# Tuning a helical minibinder against a PPC domain-containing protein

A glycine in a short turn of the target, a PPC domain-containing protein, leaves its backbone open to hydrogen bonds from three side chains of the starting binder. That binder is an 88-residue minibinder that meets the target with its second and third helices. Every structure and outcome here is computed, and none comes from a binding measurement.

Target sequence: MKSKLIYESDGQRTYAVVMAAGDEAMSCLEQFAREVGLSAASLTAIGALRSAELAYFDWETKRYLPIPVEDQVEVASLIGDIAIGPDGKPAIHAHVVLGTRTGSAIAGHLKKANVRPTLEVIVTESPAHLCKRHDPASGLALIDPAT

Starting binder: GERRESRRLLRELERAHERAMRALARRRLNPKTAEAVRELEENARRFFREARRLIRQGDLARFRSRVRSQQRYAEARAEVIGQLIEEQ

Co-folded model of the target and the binder:
Amino acid sequence: MKSKLIYESDGQRTYAVVMAAGDEAMSCLEQFAREVGLSAASLTAIGALRSAELAYFDWETKRYLPIPVEDQVEVASLIGDIAIGPDGKPAIHAHVVLGTRTGSAIAGHLKKANVRPTLEVIVTESPAHLCKRHDPASGLALIDPAT
Amino acid sequence: GERRESRRLLRELERAHERAMRALARRRLNPKTAEAVRELEENARRFFREARRLIRQGDLARFRSRVRSQQRYAEARAEVIGQLIEEQ
Repeated sequence: MKSKLIYESDGQRTYAVVMAAGDEAMSCLEQFAREVGLSAASLTAIGALRSAELAYFDWETKRYLPIPVEDQVEVASLIGDIAIGPDGKPAIHAHVVLGTRTGSAIAGHLKKANVRPTLEVIVTESPAHLCKRHDPASGLALIDPAT
Repeated sequence: GERRESRRLLRELERAHERAMRALARRRLNPKTAEAVRELEENARRFFREARRLIRQGDLARFRSRVRSQQRYAEARAEVIGQLIEEQ
């Protein structure tokens, strides 16, 4: 994983974060957010993966259902945010649309993404922090704008 | 002038950080909360090192911007750490 600060003004930073084969995207982004101290950001990316683990939140059971992706895919989109989680650390929340060899799509909540050959992420820091709070109705830690 | 004022601000921020860390060191913290505090301290050390570099290089606009980012991050972390302490 390599990064470049491409903009900084008024307490807002924009980074390019580039991952290579052998990198796992969620752990790399979590490490990056801790190292530079991001309390709120948005992120977008494109690239390709050799494999991934996605999930689907089933509202009736309040559980994530796994969606394994065992073949290589194109990252048609990765959209996410960074906020301070209930453990006091930056947390990455991302969803993806992945293109298969036939051009079909697999989409979901991103758990793990094994990069090959590259994932190119733009991280844009927000001017105000965001924190997550436990939401009793879903059982999830969700961004609370009142924080 | 401006460089001297920037050094003064940075010293004030460092003293405030040290005071906060000493106060937390007196508290009994569960492992989860203690890890969050350690990560905040590691982040602060990186910030002070980089902030001194920006002042030395005369990049005072970037220094001021980085101070805003750091204060925002520290405030968000302190709020959540405070809640973790209340819950233990």

The glycine is the target's Gly11, held by the binder's Ser65, Ser69 and Arg72. Further along helix 3, Tyr73 rests on the target's Gly37, Leu38, Ser39 and Pro90, while helix 2 faces the target's Arg34, Glu35 and Lys89. Each variant is made from, and compared with, the best design so far.

## R66N

With R66N, predicted binding drops sharply. The binder's Arg66, on helix 3, forms a salt bridge with the target's Glu8, despite lying near the positive Arg13. Asparagine is shorter and neutral, and the variant has no reliable docked position, which suggests that the bridge helps anchor the helix.

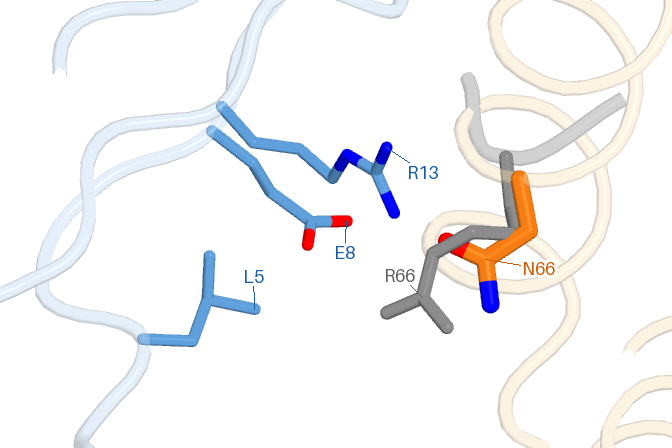
R66N is shown with the target's Leu5, Glu8 and Arg13, with the old side chain gray, the new one orange and target residues blue. Dashes in these pictures mark polar contacts in a single prediction; the text counts only contacts that most of the models share.

## A36G, E39A and R66M

Predicted affinity following A36G, E39A and R66M turns out far lower, and no dependable complex emerges. On helix 2, Ala36 only grazes the target's Asp87, while Glu39 pairs with Lys89. The mutations remove that charge pair and the one between Arg66 and Glu8, and add a glycine that may loosen the helix. Losing Arg66 is a plausible cause, but the three effects cannot be separated.

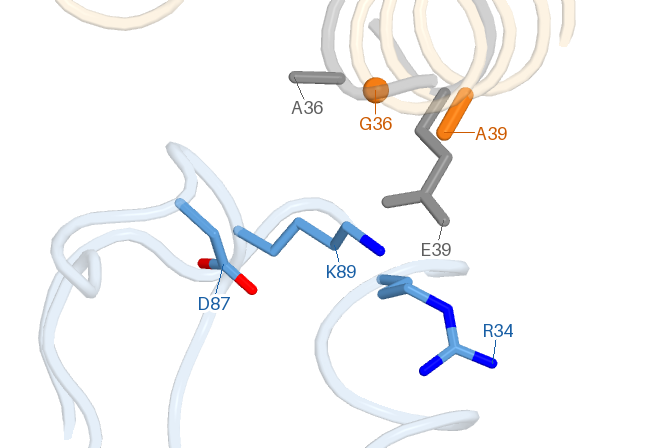
E39A and A36G are laid onto the earlier design's pose, beside the target's Arg34, Asp87 and Lys89.

## R4A, Y73T and L84R

The computed effect of R4A, Y73T and L84R on binding is roughly nil. Position 4, on helix 1, has no lasting target contact. Thr73 gives up the tyrosine's broad packing but hydrogen-bonds to the target's Ser39 and Gly37 backbone, and Arg84 brushes Pro86 where leucine lay against Asp87. Gains and losses may cancel, and the starting design stays.

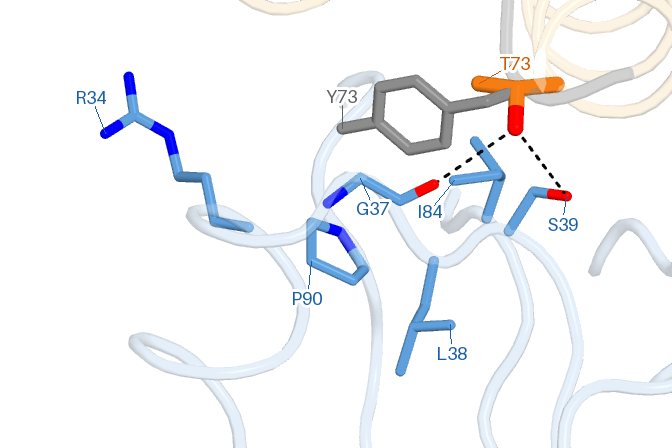
Y73T is shown with the target's Arg34, Gly37, Leu38, Ser39, Ile84 and Pro90.

## E18D

All told, the E18D variant is predicted to bind about as before. Neither acid at this helix 1 position keeps contact with the target, so shortening it plausibly matters little. The mutation is not kept.

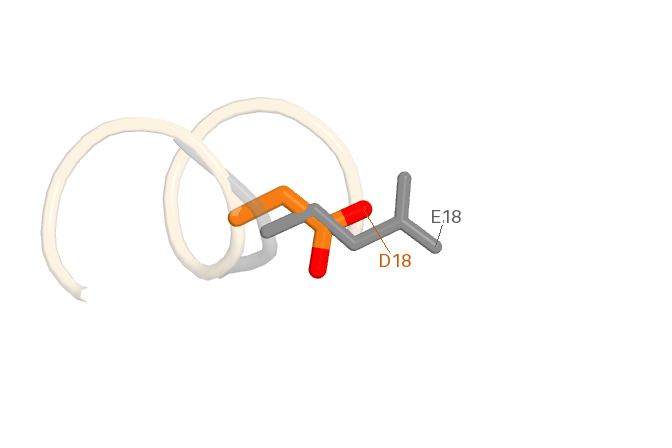
E18D is shown with no target residue near enough to draw.

## Q83E

With Q83E, modelled binding stays put. Gln83, late in helix 3, just reaches the target's Arg133. Glutamate forms a salt bridge with it, as does the binder's Glu79, while Arg46 loses a hydrogen bond to the target's Arg34 backbone. Exposed charge pairs often gain little over contact with water, which may apply here. Gln83 stays.

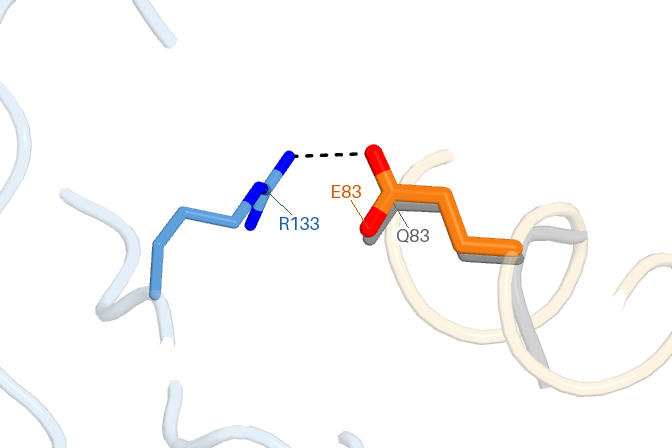
Q83E is shown with the target's Arg133.

## V80A

Predicted affinity following V80A turns out higher. Val80, on helix 3, presses against the target's Ile84, Pro86 and Gly88, whereas alanine meets only Gly88. The binder's Arg77 now packs against Lys89 and Glu39 pairs with Arg34, although Ser69 loses its hydrogen bond to Glu125.

Fewer contacts at a position need not be a loss. Alanine favors a helix more than valine does, and may also sit more easily against this loop. This variant becomes the best design so far.

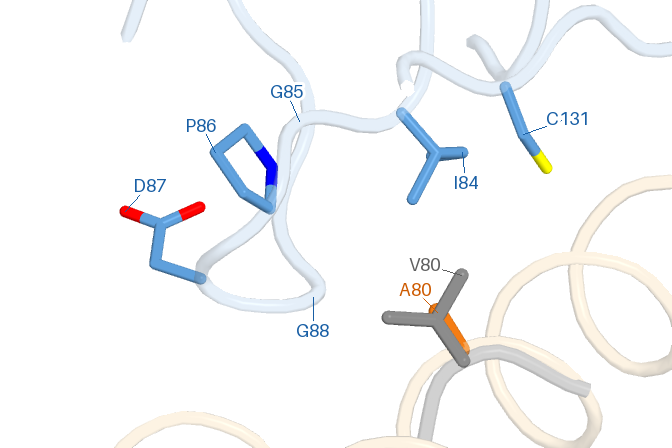
V80A is shown with the target's Ile84 through Gly88 and Cys131.

## A76G

The computed effect of A76G on binding is unfavorable. The methyl group of Ala76, one turn before position 80, rests on the target's His129. Glycine only skims Ile84, His129 and Cys131, and the binder's Ser65 loses its hold on Ser9 and Asp10. Lost packing and a more flexible helix are likely causes, so alanine stays.

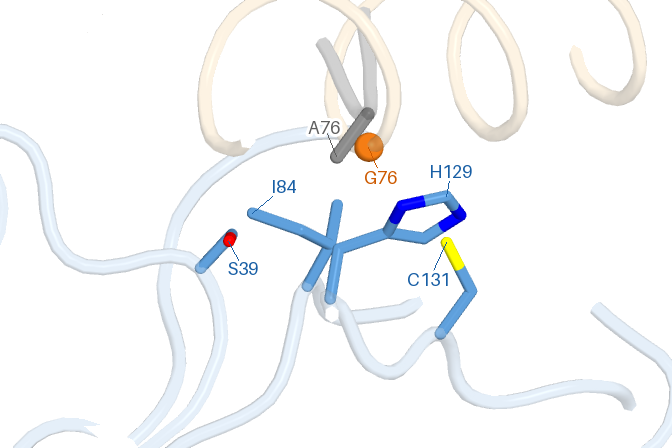
A76G is shown with the target's Ser39, Ile84, His129 and Cys131.

## R46D

All told, the R46D variant is expected to bind the target more weakly. Arg46, on helix 2, lies against the target's Glu35, but aspartate makes no lasting contact. The binder's Asn43 also loses a hydrogen bond to the Arg34 backbone. A short, negative side chain probably suits this acidic neighbor poorly, and arginine stays.

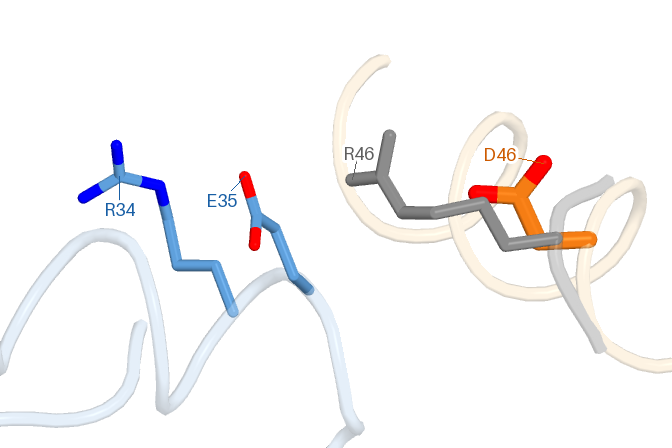
R46D is shown with the target's Arg34 and Glu35.

## E35W, S65T and A76V

With E35W, S65T and A76V, predicted binding falls steeply, leaving no trustworthy docked arrangement. Beforehand, the binder's Glu35 grazes the target's Lys89, Ala76 rests on His129, and Ser65 fits against Glu8 and Ser9 while bonding to the backbone of Asp10 and Gly11. All three replacements add bulk, and threonine and valine branch close to the helix backbone. Crowding is plausible, but no single mutation can be blamed.

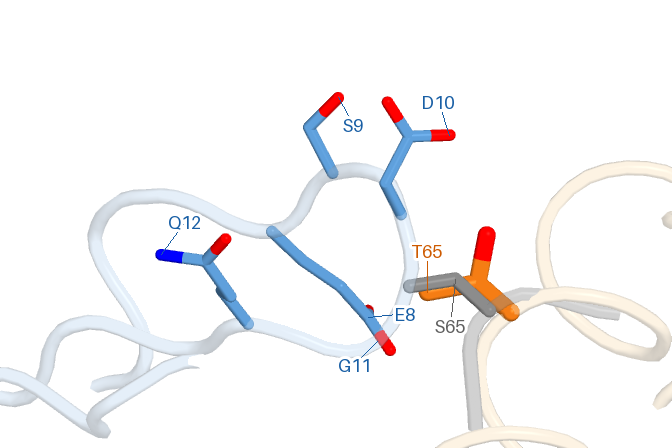
S65T is shown with the target's Glu8, Ser9, Asp10, Gly11 and Gln12.

## E35D

Modelled affinity following E35D turns out higher. Where the binder's glutamate hardly reaches the target's Lys89, the shorter aspartate forms a salt bridge with it, perhaps because its charge is better placed. Glu39 loses its bridges to Arg34 and Lys89, and Arg68 its bridge to Asp10, so the number of charge pairs cannot explain the gain. E35D joins V80A in the best design so far.

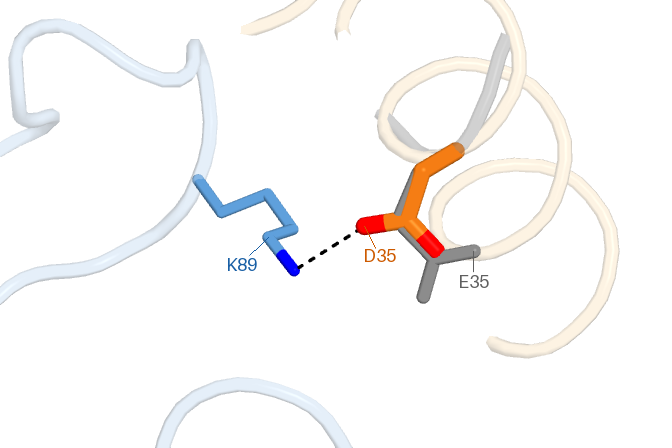
E35D is shown with the target's Lys89.

## D35W, R68K and Q83Y

The computed effect of D35W, R68K and Q83Y on binding is strongly unfavorable. Trp35 gives up the salt bridge and only brushes the target's Lys89. On helix 3, Lys68 keeps the arginine's contact with Gly11 and adds a bridge to Asp10, while Tyr83 settles against Arg133. Both variants with Trp35 fare badly, which makes it a suspect, though it never appears alone. None of the three is kept.

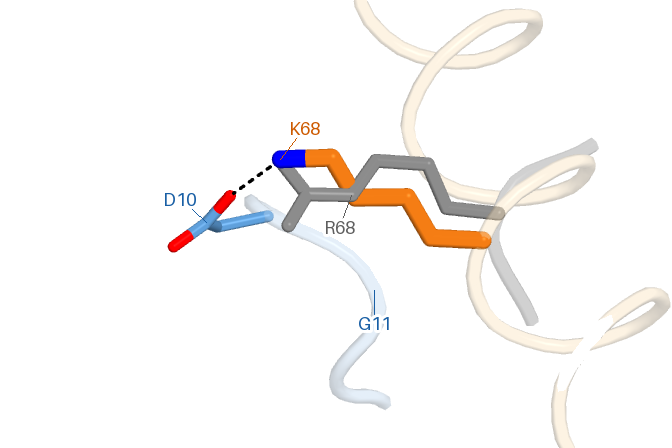
R68K is shown with the target's Asp10 and Gly11.

## A36V, R77N and Q83M

All told, the variant with A36V, R77N and Q83M is predicted to bind more weakly. Val36 pushes up against the target's Gly88, in a loop that alanine only skims. Asn77 loses the arginine's hydrogen bond to the Gly88 backbone and its packing on Lys89, while Met83, like glutamine, hardly reaches Arg133. Crowding at 36 or asparagine's poor fit in helices could contribute, and the set is dropped.

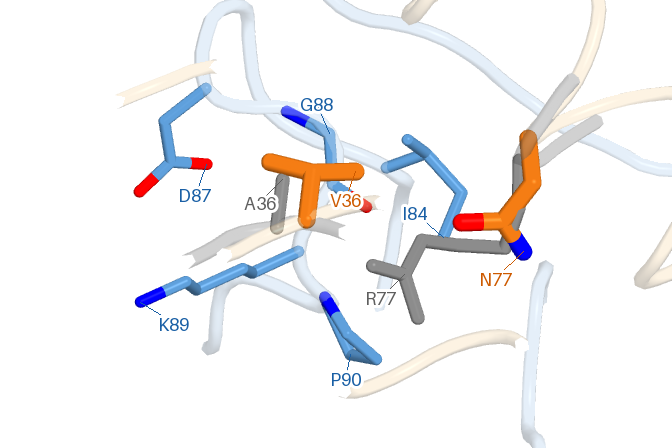
R77N and A36V are shown with the target's Ile84, Asp87, Gly88, Lys89 and Pro90.

## E39F, Y73F and R77A

With E39F, Y73F and R77A, predicted binding goes up. Phe39 keeps the glutamate's packing against the target's Arg34 and Lys89 and extends it to Pro90. Phe73 retains the tyrosine's contacts and adds Ile84, which the binder's Ala76 now meets too. Ala77 only grazes Gly88, so the arginine's hydrogen bond appears dispensable in this setting.

The two rings plausibly form a nonpolar patch around Pro90, though the credit cannot be divided among the mutations. All three join the best design so far.

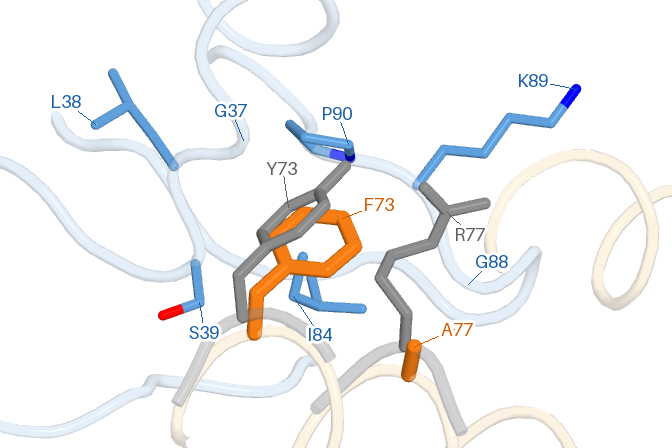
Y73F and R77A are shown with the target's Gly37, Leu38, Ser39, Ile84, Gly88, Lys89 and Pro90.

## A36L

Computed affinity following A36L turns out lower. Ala36 just reaches the target's Asp87, while leucine presses on Gly88. The binder's Phe73 and Ala76 both lose Ile84, and Arg72 loses a hydrogen bond to the Ser126 backbone. As may happen with valine, the added bulk seems to displace the binder, so alanine stays.

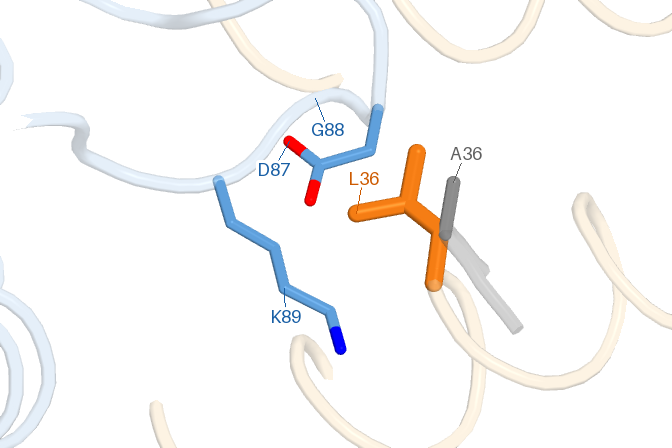
A36L is shown with the target's Asp87, Gly88 and Lys89.

## F39L

The predicted effect of F39L on binding is unfavorable. Leucine still lies against the target's Arg34 and Lys89 but no longer reaches Pro90. This suggests that the ring's size and flat face matter beyond simple hydrophobicity, and Phe39 stays.

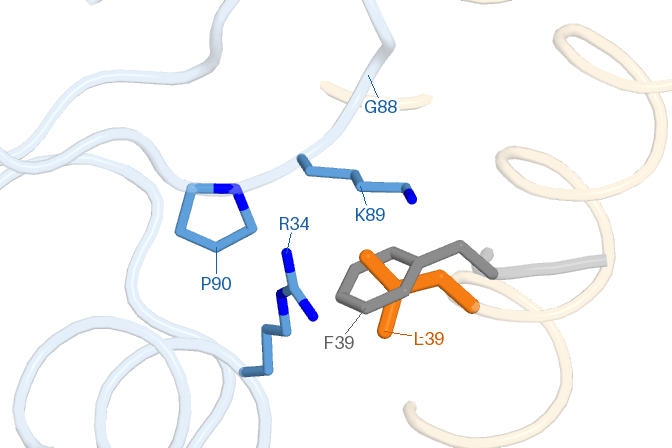
F39L is shown with the target's Arg34, Gly88, Lys89 and Pro90.

## F39Y

All told, the F39Y variant is expected to bind much as before. Tyrosine preserves the packing against the target's Arg34, Lys89 and Pro90 and adds a hydrogen bond to the Arg34 backbone. That bond may only replace one to water. Either ring seems to serve, and phenylalanine is retained.

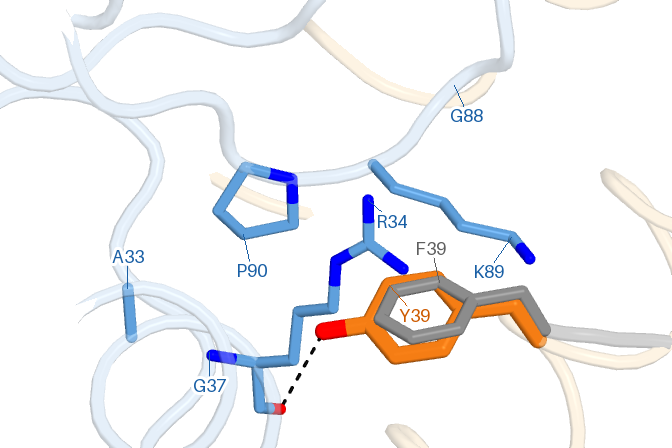
F39Y is shown with the target's Ala33, Arg34, Gly37, Gly88, Lys89 and Pro90.

## The resulting design

The best design overall carries E35D, E39F, Y73F, R77A and V80A. It is predicted to bind far better than the starting design, with a confidently modelled interface.

Final binder: GERRESRRLLRELERAHERAMRALARRRLNPKTADAVRFLEENARRFFREARRLIRQGDLARFRSRVRSQQRFAEAAAEAIGQLIEEQ

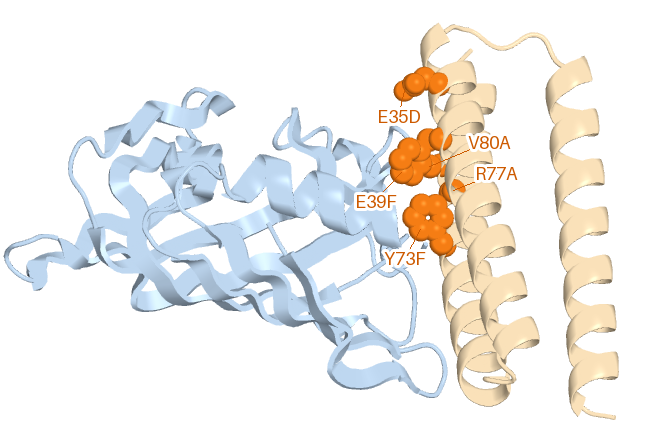
The whole final complex is shown with the target pale blue, the binder pale orange and the changed side chains as orange spheres.

## What this target wants from a binder

The predictions favor a polar anchor on helix 3. The binder's Arg62 and Arg66 pair with the target's Glu8, while Ser65, Ser69 and Arg72 bond to the Gly11 backbone, the last two also engaging Glu125. Of these, only Arg66 is tested alone, and its replacement is very costly.

Around the target's Pro90, they favor phenylalanine or tyrosine at binder position 39, with Phe73 and Ala77 as part of the same combination. Alanine suits positions 36 and 80, beside the loop holding Gly88, and position 76, against His129. Aspartate at 35 complements the target's Lys89, and arginine at 46 suits the surface at Arg34 and Glu35.

The predictions argue against removing the charge at 66, placing an acid at 46, enlarging 36, or using glycine at 76 or leucine at 39. Tryptophan at 35 is suspect, and an extra salt bridge to the target's Arg133 brings no clear predicted gain.